# Refining a nanobody against a CdvA-like coiled-coil protein

The target, a CdvA-like coiled-coil domain-containing protein from the TACK group: MSVLNKIKSFFTKLFGTKQSAVGTVVEEKKEMHPLEVKMRELLKEKEIIRAEIENLEKLYDSGSITAMEHDKLMREKINKILEINREIAEIKRQLATEGILV

The starting binder, a nanobody of 118 residues: QVKLEESGGGLVQAGGSLRLSCAASGRTFSSLRVGWFRQTPGKERELVAAISRSGRGTHYADSVKGRFTISRDNAKSTVYLQMNSLKPEDTAVYYCAAGKFILDEAYWGPGTQVTVSS

Structure prediction before any mutation:
Amino acid sequence: MSVLNKIKSFFTKLFGTKQSAVGTVVEEKKEMHPLEVKMRELLKEKEIIRAEIENLEKLYDSGSITAMEHDKLMREKINKILEINREIAEIKRQLATEGILV
Amino acid sequence: QVKLEESGGGLVQAGGSLRLSCAASGRTFSSLRVGWFRQTPGKERELVAAISRSGRGTHYADSVKGRFTISRDNAKSTVYLQMNSLKPEDTAVYYCAAGKFILDEAYWGPGTQVTVSS
């Protein structure tokens, strides 16, 4: 029983009721915004780098690479993730400016 | 579930030292990576230092490298941050955080204030 939801819907659509034919297809666009596509690809890249970090850690723990090699490679991977995170944050800010929820 | 709690913060003069502790309770702490983060008002949290599950692998932000040392004692479920040669720009709330993946921490402590006076 969603009397509260009915009331919220009514106040949200105060100017238009049923006859206003609220576009039930308002969100029927299947195509993603180009920035949303880019953000998804960045998230996939981040997952790959996280897997690489796991492998680096194993190699160091097993003695397969030196502390110096571990430090250099880990720094490169972490910096890449930080760069990706900055890019994602910028994309989210731009999408919010355009009124797109992400 | 893991609960984290920081301690050891406070007021210190520039050039001084502090040692932060991050105590964990709950699940096996040794299965998680731990990082120290810091945040000043109006800015995003930044990674300060990170340590691998075994304690062998470490990483430091350039701004603290050579001055800060992260370590862990898995038997005590505790991670430490030894902060030496402190500068006023190190003033922040320091958080420990833990997770399965670096920069994807799922568990956060409430934070401890560090204030470095000139």

Residues are numbered sequentially along each chain shown, without an antibody numbering scheme.

The site on the target is helical and chemically mixed. Glu54, Glu57 and Asp61 form an acidic stretch, Lys46, Arg50 and Arg75 supply positive charge, and Ile78, Ile81 and Leu82 make a hydrophobic patch.

The starting binder meets this surface mainly through its three variable loops, the CDRs. Its Arg33 in CDR1 and Arg53 and Arg56 in CDR2 face the acidic stretch. In CDR3, Phe101 and Asp104 engage target Arg50, while Leu103 rests on the hydrophobic patch. All structures and outcomes here reflect a computational model's view of the interface, and none is a laboratory measurement.

Each step makes one replacement in the parent sequence, meaning the best binder design so far.

## Step 1: G57M

Methionine replaces Gly57 in the binder's CDR2, and predicted affinity falls sharply. The glycine only grazes target Tyr60 and His70, and with methionine the model cannot place the binder with confidence. Glycine fits tight spaces and allows unusual backbone angles, so a long side chain may crowd the target or distort the loop. Gly57 stays.

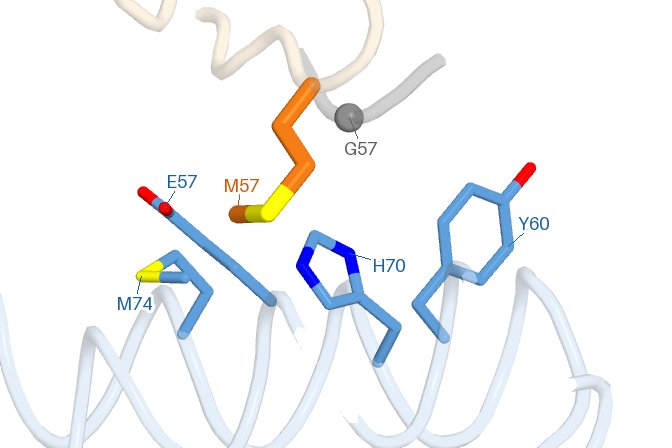
G57M is shown with the old residue in gray, the new side chain in orange, and target Glu57, Tyr60, His70 and Met74 in blue. The close-ups each come from a single predicted structure, whose polar contacts are dashed; the text goes by what most predictions agree on, which may be fewer bonds.

## Step 2: D104S

With serine in place of Asp104 in CDR3, the nanobody is much less likely to bind, by the model. The aspartate forms a salt bridge, a close pairing of opposite charges, with target Arg50. Serine is shorter and neutral, so losing that pairing is a plausible cause, although the variant yields no reliable complex to inspect. The replacement is dropped.

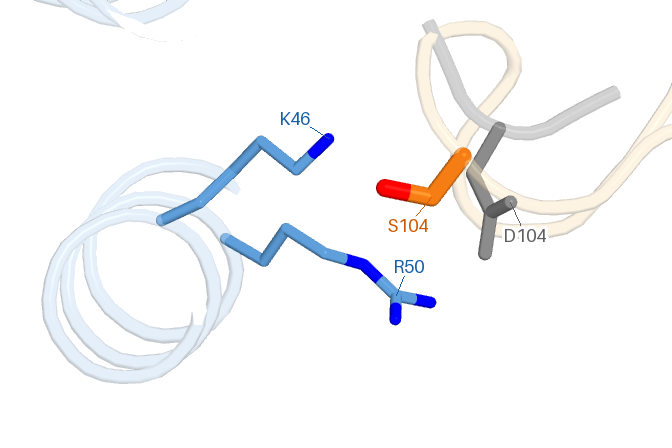
D104S is shown beside target Lys46 and Arg50.

## Step 3: T28A

Alanine replaces Thr28 in the binder's CDR1, and predicted affinity rises. Neither residue keeps a consistent contact with the target, so the contacts do not explain the gain. An effect on the loop's shape is possible but remains a guess. T28A enters the parent sequence.

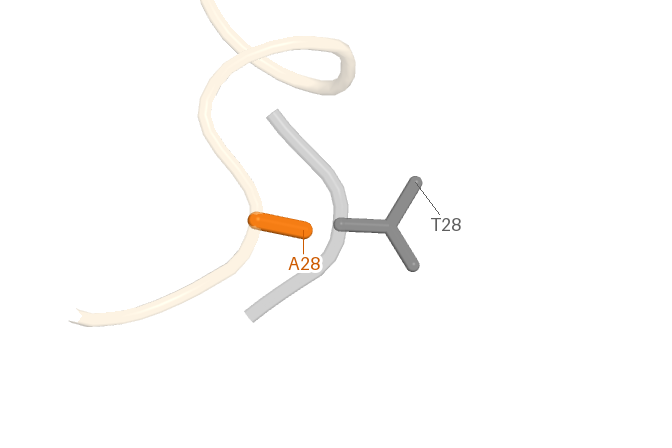
T28A is shown with no target residue close enough to draw.

## Step 4: L103R

Changing the binder's Leu103 in CDR3 to arginine leaves predicted affinity far lower. In the parent sequence, the leucine lies against target Ile81 and Leu82, whereas the arginine variant has no dependable docked position. A charged group is costly to bury among hydrocarbon side chains because it must shed water, which probably makes arginine a poor match for this patch. Leu103 is kept.

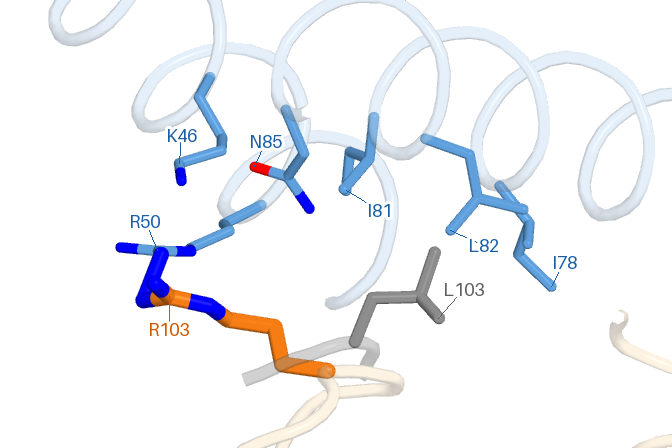
L103R is shown among target Lys46, Arg50, Ile78, Ile81, Leu82 and Asn85.

## Step 5: V34L

With leucine in place of Val34 in CDR1, the nanobody is more likely to bind, by the model. This position makes no sustained contact with the target before or after the change. Elsewhere, however, binder Ser54 gains a hydrogen bond to target Asp61. The larger side chain may adjust packing within the nanobody and so shift CDR2, though that link is an inference. V34L is carried forward, making the parent sequence T28A/V34L.

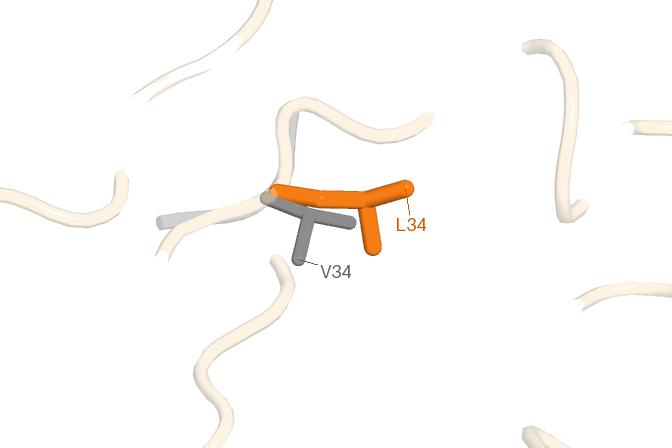
V34L appears without target residues, since none is near enough to draw.

## Step 6: R56G

Glycine replaces Arg56 in the binder's CDR2, and predicted affinity falls. The arginine does several jobs: it lies against target Tyr60 and Asp61, hydrogen bonds to the backbone of that tyrosine, and forms a salt bridge with the aspartate. Glycine retains only a glancing touch on the tyrosine. The lost contacts probably account for the decline, but this step alone cannot separate packing from charge. Arg56 stays.

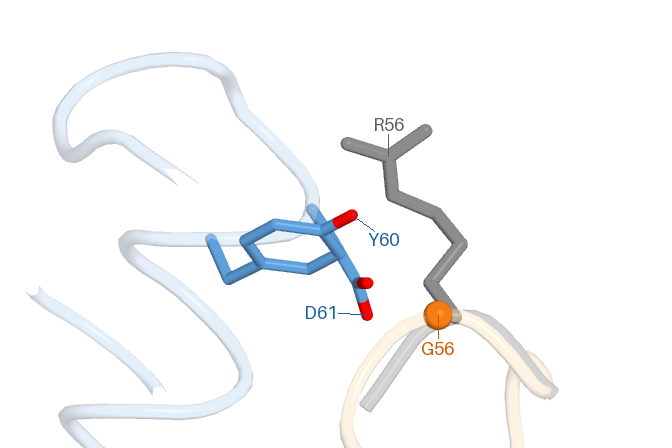
R56G is shown next to target Tyr60 and Asp61.

## Step 7: F101L

Predicted affinity is lower when the binder's Phe101 in CDR3 becomes leucine. The phenylalanine spans target Arg50, Ile53 and Ile81, while leucine reaches only Arg50. The neighboring contacts also rearrange: the backbones of binder Ile102 and Leu103 gain hydrogen bonds to target Arg50, and binder Asp104 loses its salt bridge to it.

A broad aromatic ring can cover nonpolar surface while lying against an arginine, and the new hydrogen bonds apparently do not repay what is lost. Phe101 is retained.

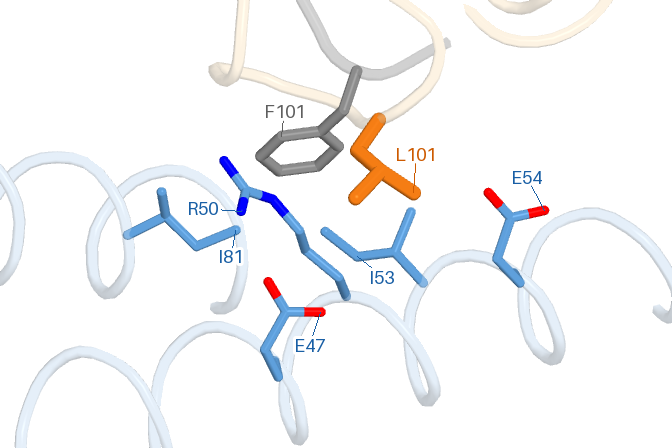
F101L is shown with target Glu47, Arg50, Ile53, Glu54 and Ile81.

## Step 8: R56Q

Glutamine replaces the binder's Arg56 in CDR2, and predicted affinity is essentially unchanged. Glutamine still rests against target Tyr60 and Asp61, but makes neither the salt bridge nor the backbone hydrogen bond. Set beside the glycine result, this suggests that a side chain long enough to cover both target residues matters more than a positive charge. With no clear gain, the parent sequence keeps arginine.

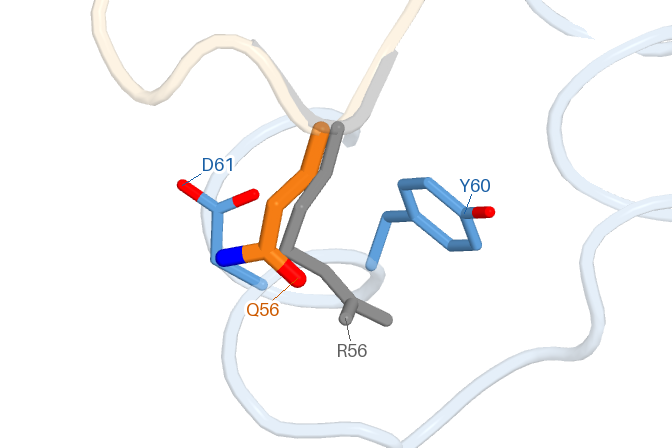
R56Q is shown alongside target Tyr60 and Asp61.

## Step 9: R56A

Alanine takes the same CDR2 position, and predicted affinity falls steeply. It touches target Tyr60 but gives up arginine's hydrogen bond and all contact with target Asp61. Farther away, binder Asp104 loses its salt bridge to target Arg50.

The result again points to the value of reach. Length alone cannot explain why alanine fares worse than glycine, though the distant loss may contribute. The replacement is discarded.

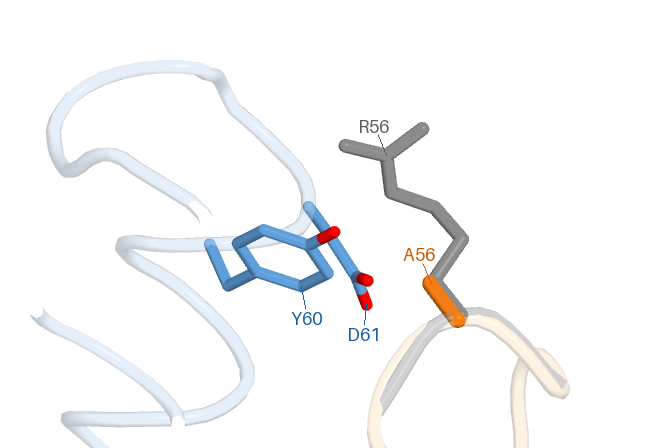
R56A is shown near target Tyr60 and Asp61.

## Step 10: R33Y

With tyrosine in place of Arg33 in CDR1, the nanobody is far less likely to bind, by the model. Arginine forms salt bridges with target Glu54 and Glu57, whereas tyrosine offers only a hydrogen bond to Glu54. In CDR2, binder Ser54 loses its hydrogen bond to target Asp61, and binder Arg56 loses its bond to the backbone of target Tyr60.

Binder Leu47 gains contact with target Leu82, but this appears to be little compensation for removing a positive charge from the acidic stretch. Arg33 stays.

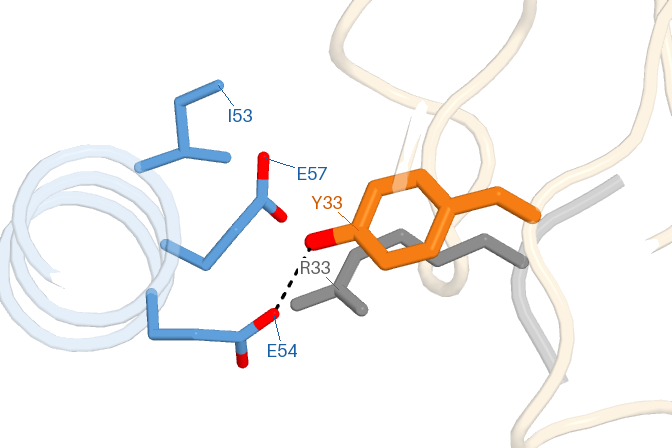
R33Y is shown with target Ile53, Glu54 and Glu57.

## Step 11: D104N

Asparagine replaces the binder's Asp104 in CDR3, and predicted affinity is much lower. In the current parent sequence, the aspartate sits against target Lys46, forms salt bridges with Lys46 and Arg50, and hydrogen bonds to target Asn85. The variant gives no trustworthy bound arrangement. Because asparagine is nearly the same size but neutral, the negative charge is the likeliest missing ingredient. Asp104 is kept.

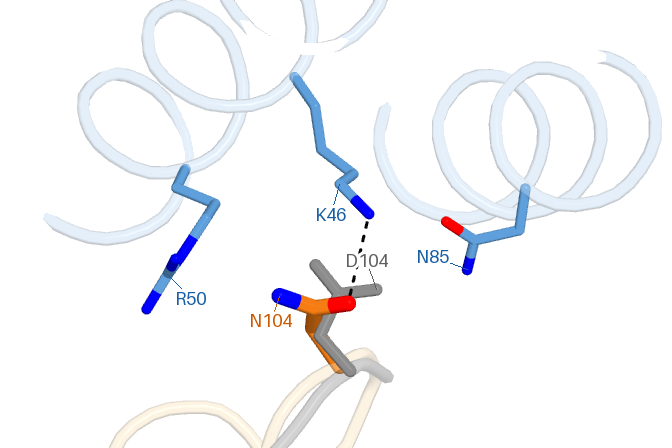
D104N is shown beside target Lys46, Arg50 and Asn85.

## Step 12: D104S

Serine replaces the binder's Asp104 again, now in the T28A/V34L background, and predicted affinity falls. A hydrogen bond to target Lys46 takes the place of the aspartate's salt bridges and its bond to target Asn85. Elsewhere, binder Arg33 gains packing against target Glu57.

The penalty is milder than in step 2, which suggests that the cost of a replacement depends on the surrounding sequence. Still, neither neutral residue matches aspartate, which remains in place.

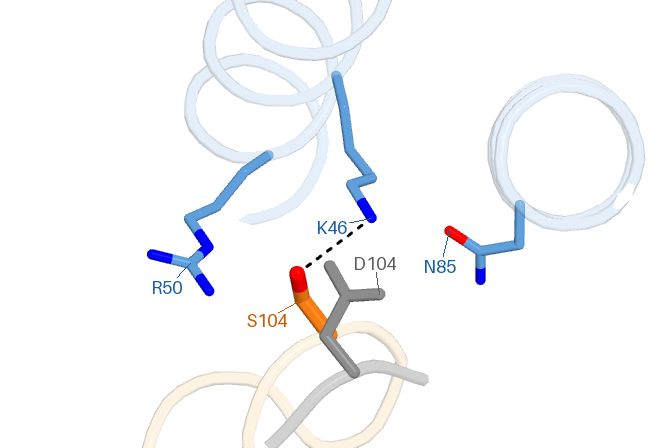
D104S is shown with target Lys46, Arg50 and Asn85.

## Step 13: A106P

Predicted affinity is higher when the binder's Ala106 in CDR3 becomes proline. Neither residue engages the target consistently, so direct contacts offer no explanation. Proline restricts backbone motion and might steady the loop that carries Phe101, Leu103 and Asp104. The parent sequence becomes T28A/V34L/A106P.

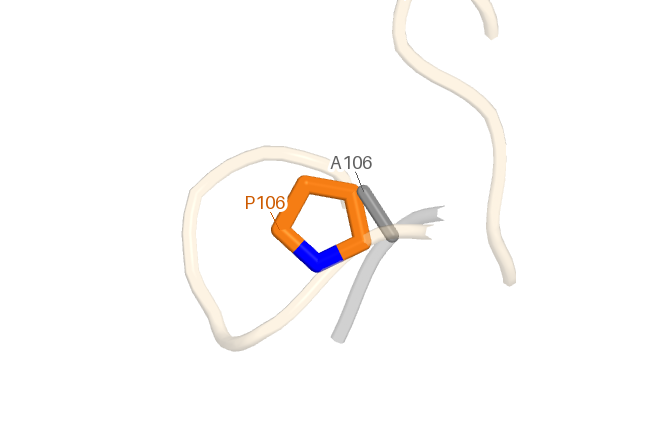
A106P is shown with no target residue within drawing range.

## Step 14: L103I

Isoleucine replaces the binder's Leu103 in CDR3, and predicted affinity falls sharply. Both residues nestle against target Ile78, Ile81 and Leu82, and both hydrogen bond through their backbone to target Asn85. The variant even adds a salt bridge from binder Lys65 to target Asp71, and contact between binder Phe101 and target Glu54.

These contacts do not account for the fall. Isoleucine branches closer to the backbone than leucine, which may strain the loop or worsen the fit. Leu103 stays.

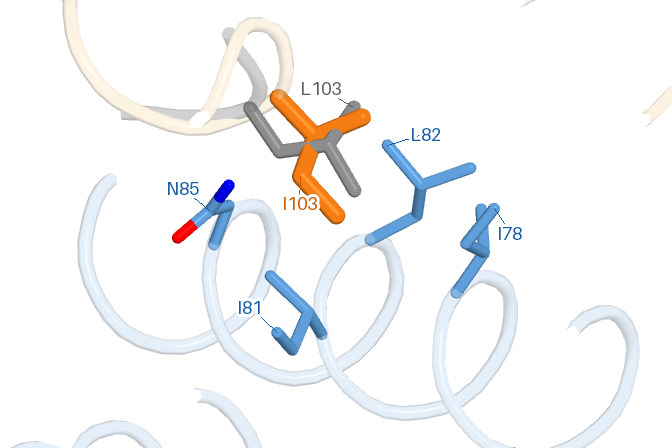
L103I is shown among target Ile78, Ile81, Leu82 and Asn85.

## Step 15: R33Y

Tyrosine replaces the binder's Arg33 in CDR1, this time with A106P present, and predicted affinity is far lower. The parent's arginine still pairs with target Glu54 and Glu57, while the model finds no convincing placement for the variant. Together with step 10, this supports the inference that these glutamates favor a positive partner. The replacement is not kept.

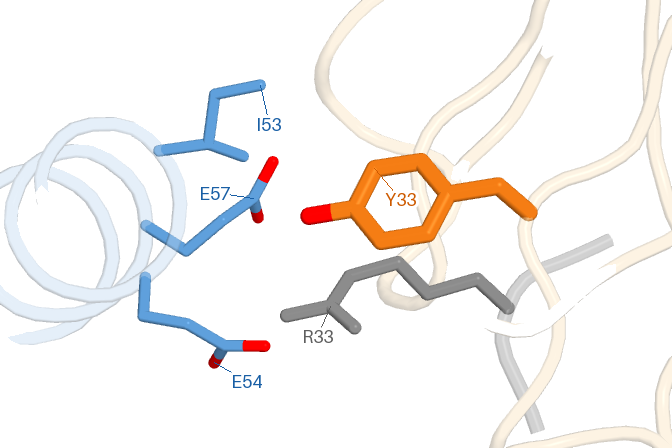
R33Y is shown near target Ile53, Glu54 and Glu57.

## Step 16: L103F

With phenylalanine in place of Leu103 in CDR3, the nanobody is about equally likely to bind, by the model. Phenylalanine preserves the packing against target Ile78, Ile81 and Leu82 and the backbone hydrogen bond to Asn85. Binder Arg33 and Leu47 gain packing against target Glu57 and Leu82, respectively, while binder Arg53 loses its salt bridge to target Glu54.

The patch seems to accept a larger hydrophobic residue that, like leucine, is unbranched at its first side-chain carbon. The parent sequence is unchanged.

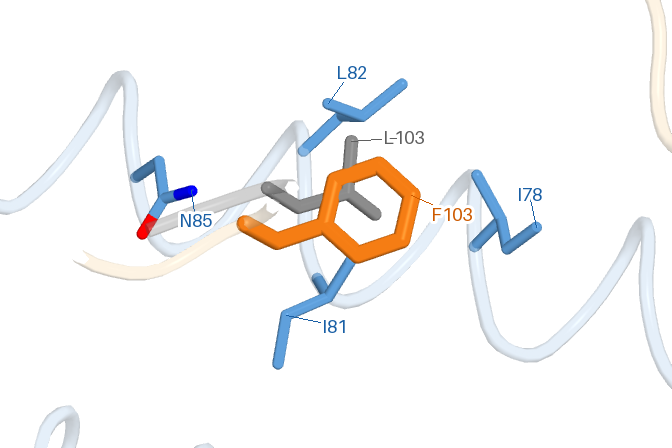
L103F is shown with target Ile78, Ile81, Leu82 and Asn85.

## The resulting design: T28A/V34L/A106P

The best sequence overall is: QVKLEESGGGLVQAGGSLRLSCAASGRAFSSLRLGWFRQTPGKERELVAAISRSGRGTHYADSVKGRFTISRDNAKSTVYLQMNSLKPEDTAVYYCAAGKFILDEPYWGPGTQVTVSS

Its predicted affinity is far higher than that of the starting nanobody, and its interface is modelled with confidence. None of the retained replacements makes steady contact with the target, so their benefit is probably indirect.

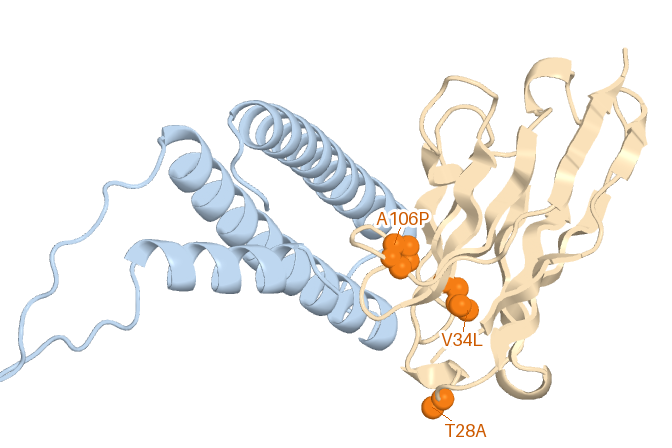
The whole final complex is shown with the target in pale blue, the binder in pale orange, and the T28A/V34L/A106P side chains as orange spheres.

## What this target wants from a binder

Along the acidic stretch, the predictions favor arginine at binder position 33, which joins Arg53 in pairing with target Glu54 and Glu57. At binder position 56 they favor a long side chain, arginine or glutamine, that covers target Tyr60 and Asp61.

In CDR3, they favor an aromatic ring at 101 against target Arg50, leucine or phenylalanine at 103 on the hydrophobic patch, and a negatively charged aspartate at 104 facing target Lys46 and Arg50.

Other binder residues complete the modelled interface. Ser52 touches target Glu57, Ser54 hydrogen bonds to target Asp61, and His59 lies against target Arg75 and Ile78. The binder's own Tyr60 backbone and Asp62, both in the framework, also engage target Arg75, with binder Lys65 placing a like charge nearby. These positions, like Arg53, are never varied, so their preferences are unknown.

The predictions disfavor tyrosine at binder position 33, glycine or alanine at 56, methionine in place of Gly57, leucine at 101, arginine or isoleucine at 103, and serine or asparagine at 104. Overall, they favor preserving the chemistry of the contacting side chains and seeking gains at loop positions away from direct contact, as with Ala28, Leu34 and Pro106.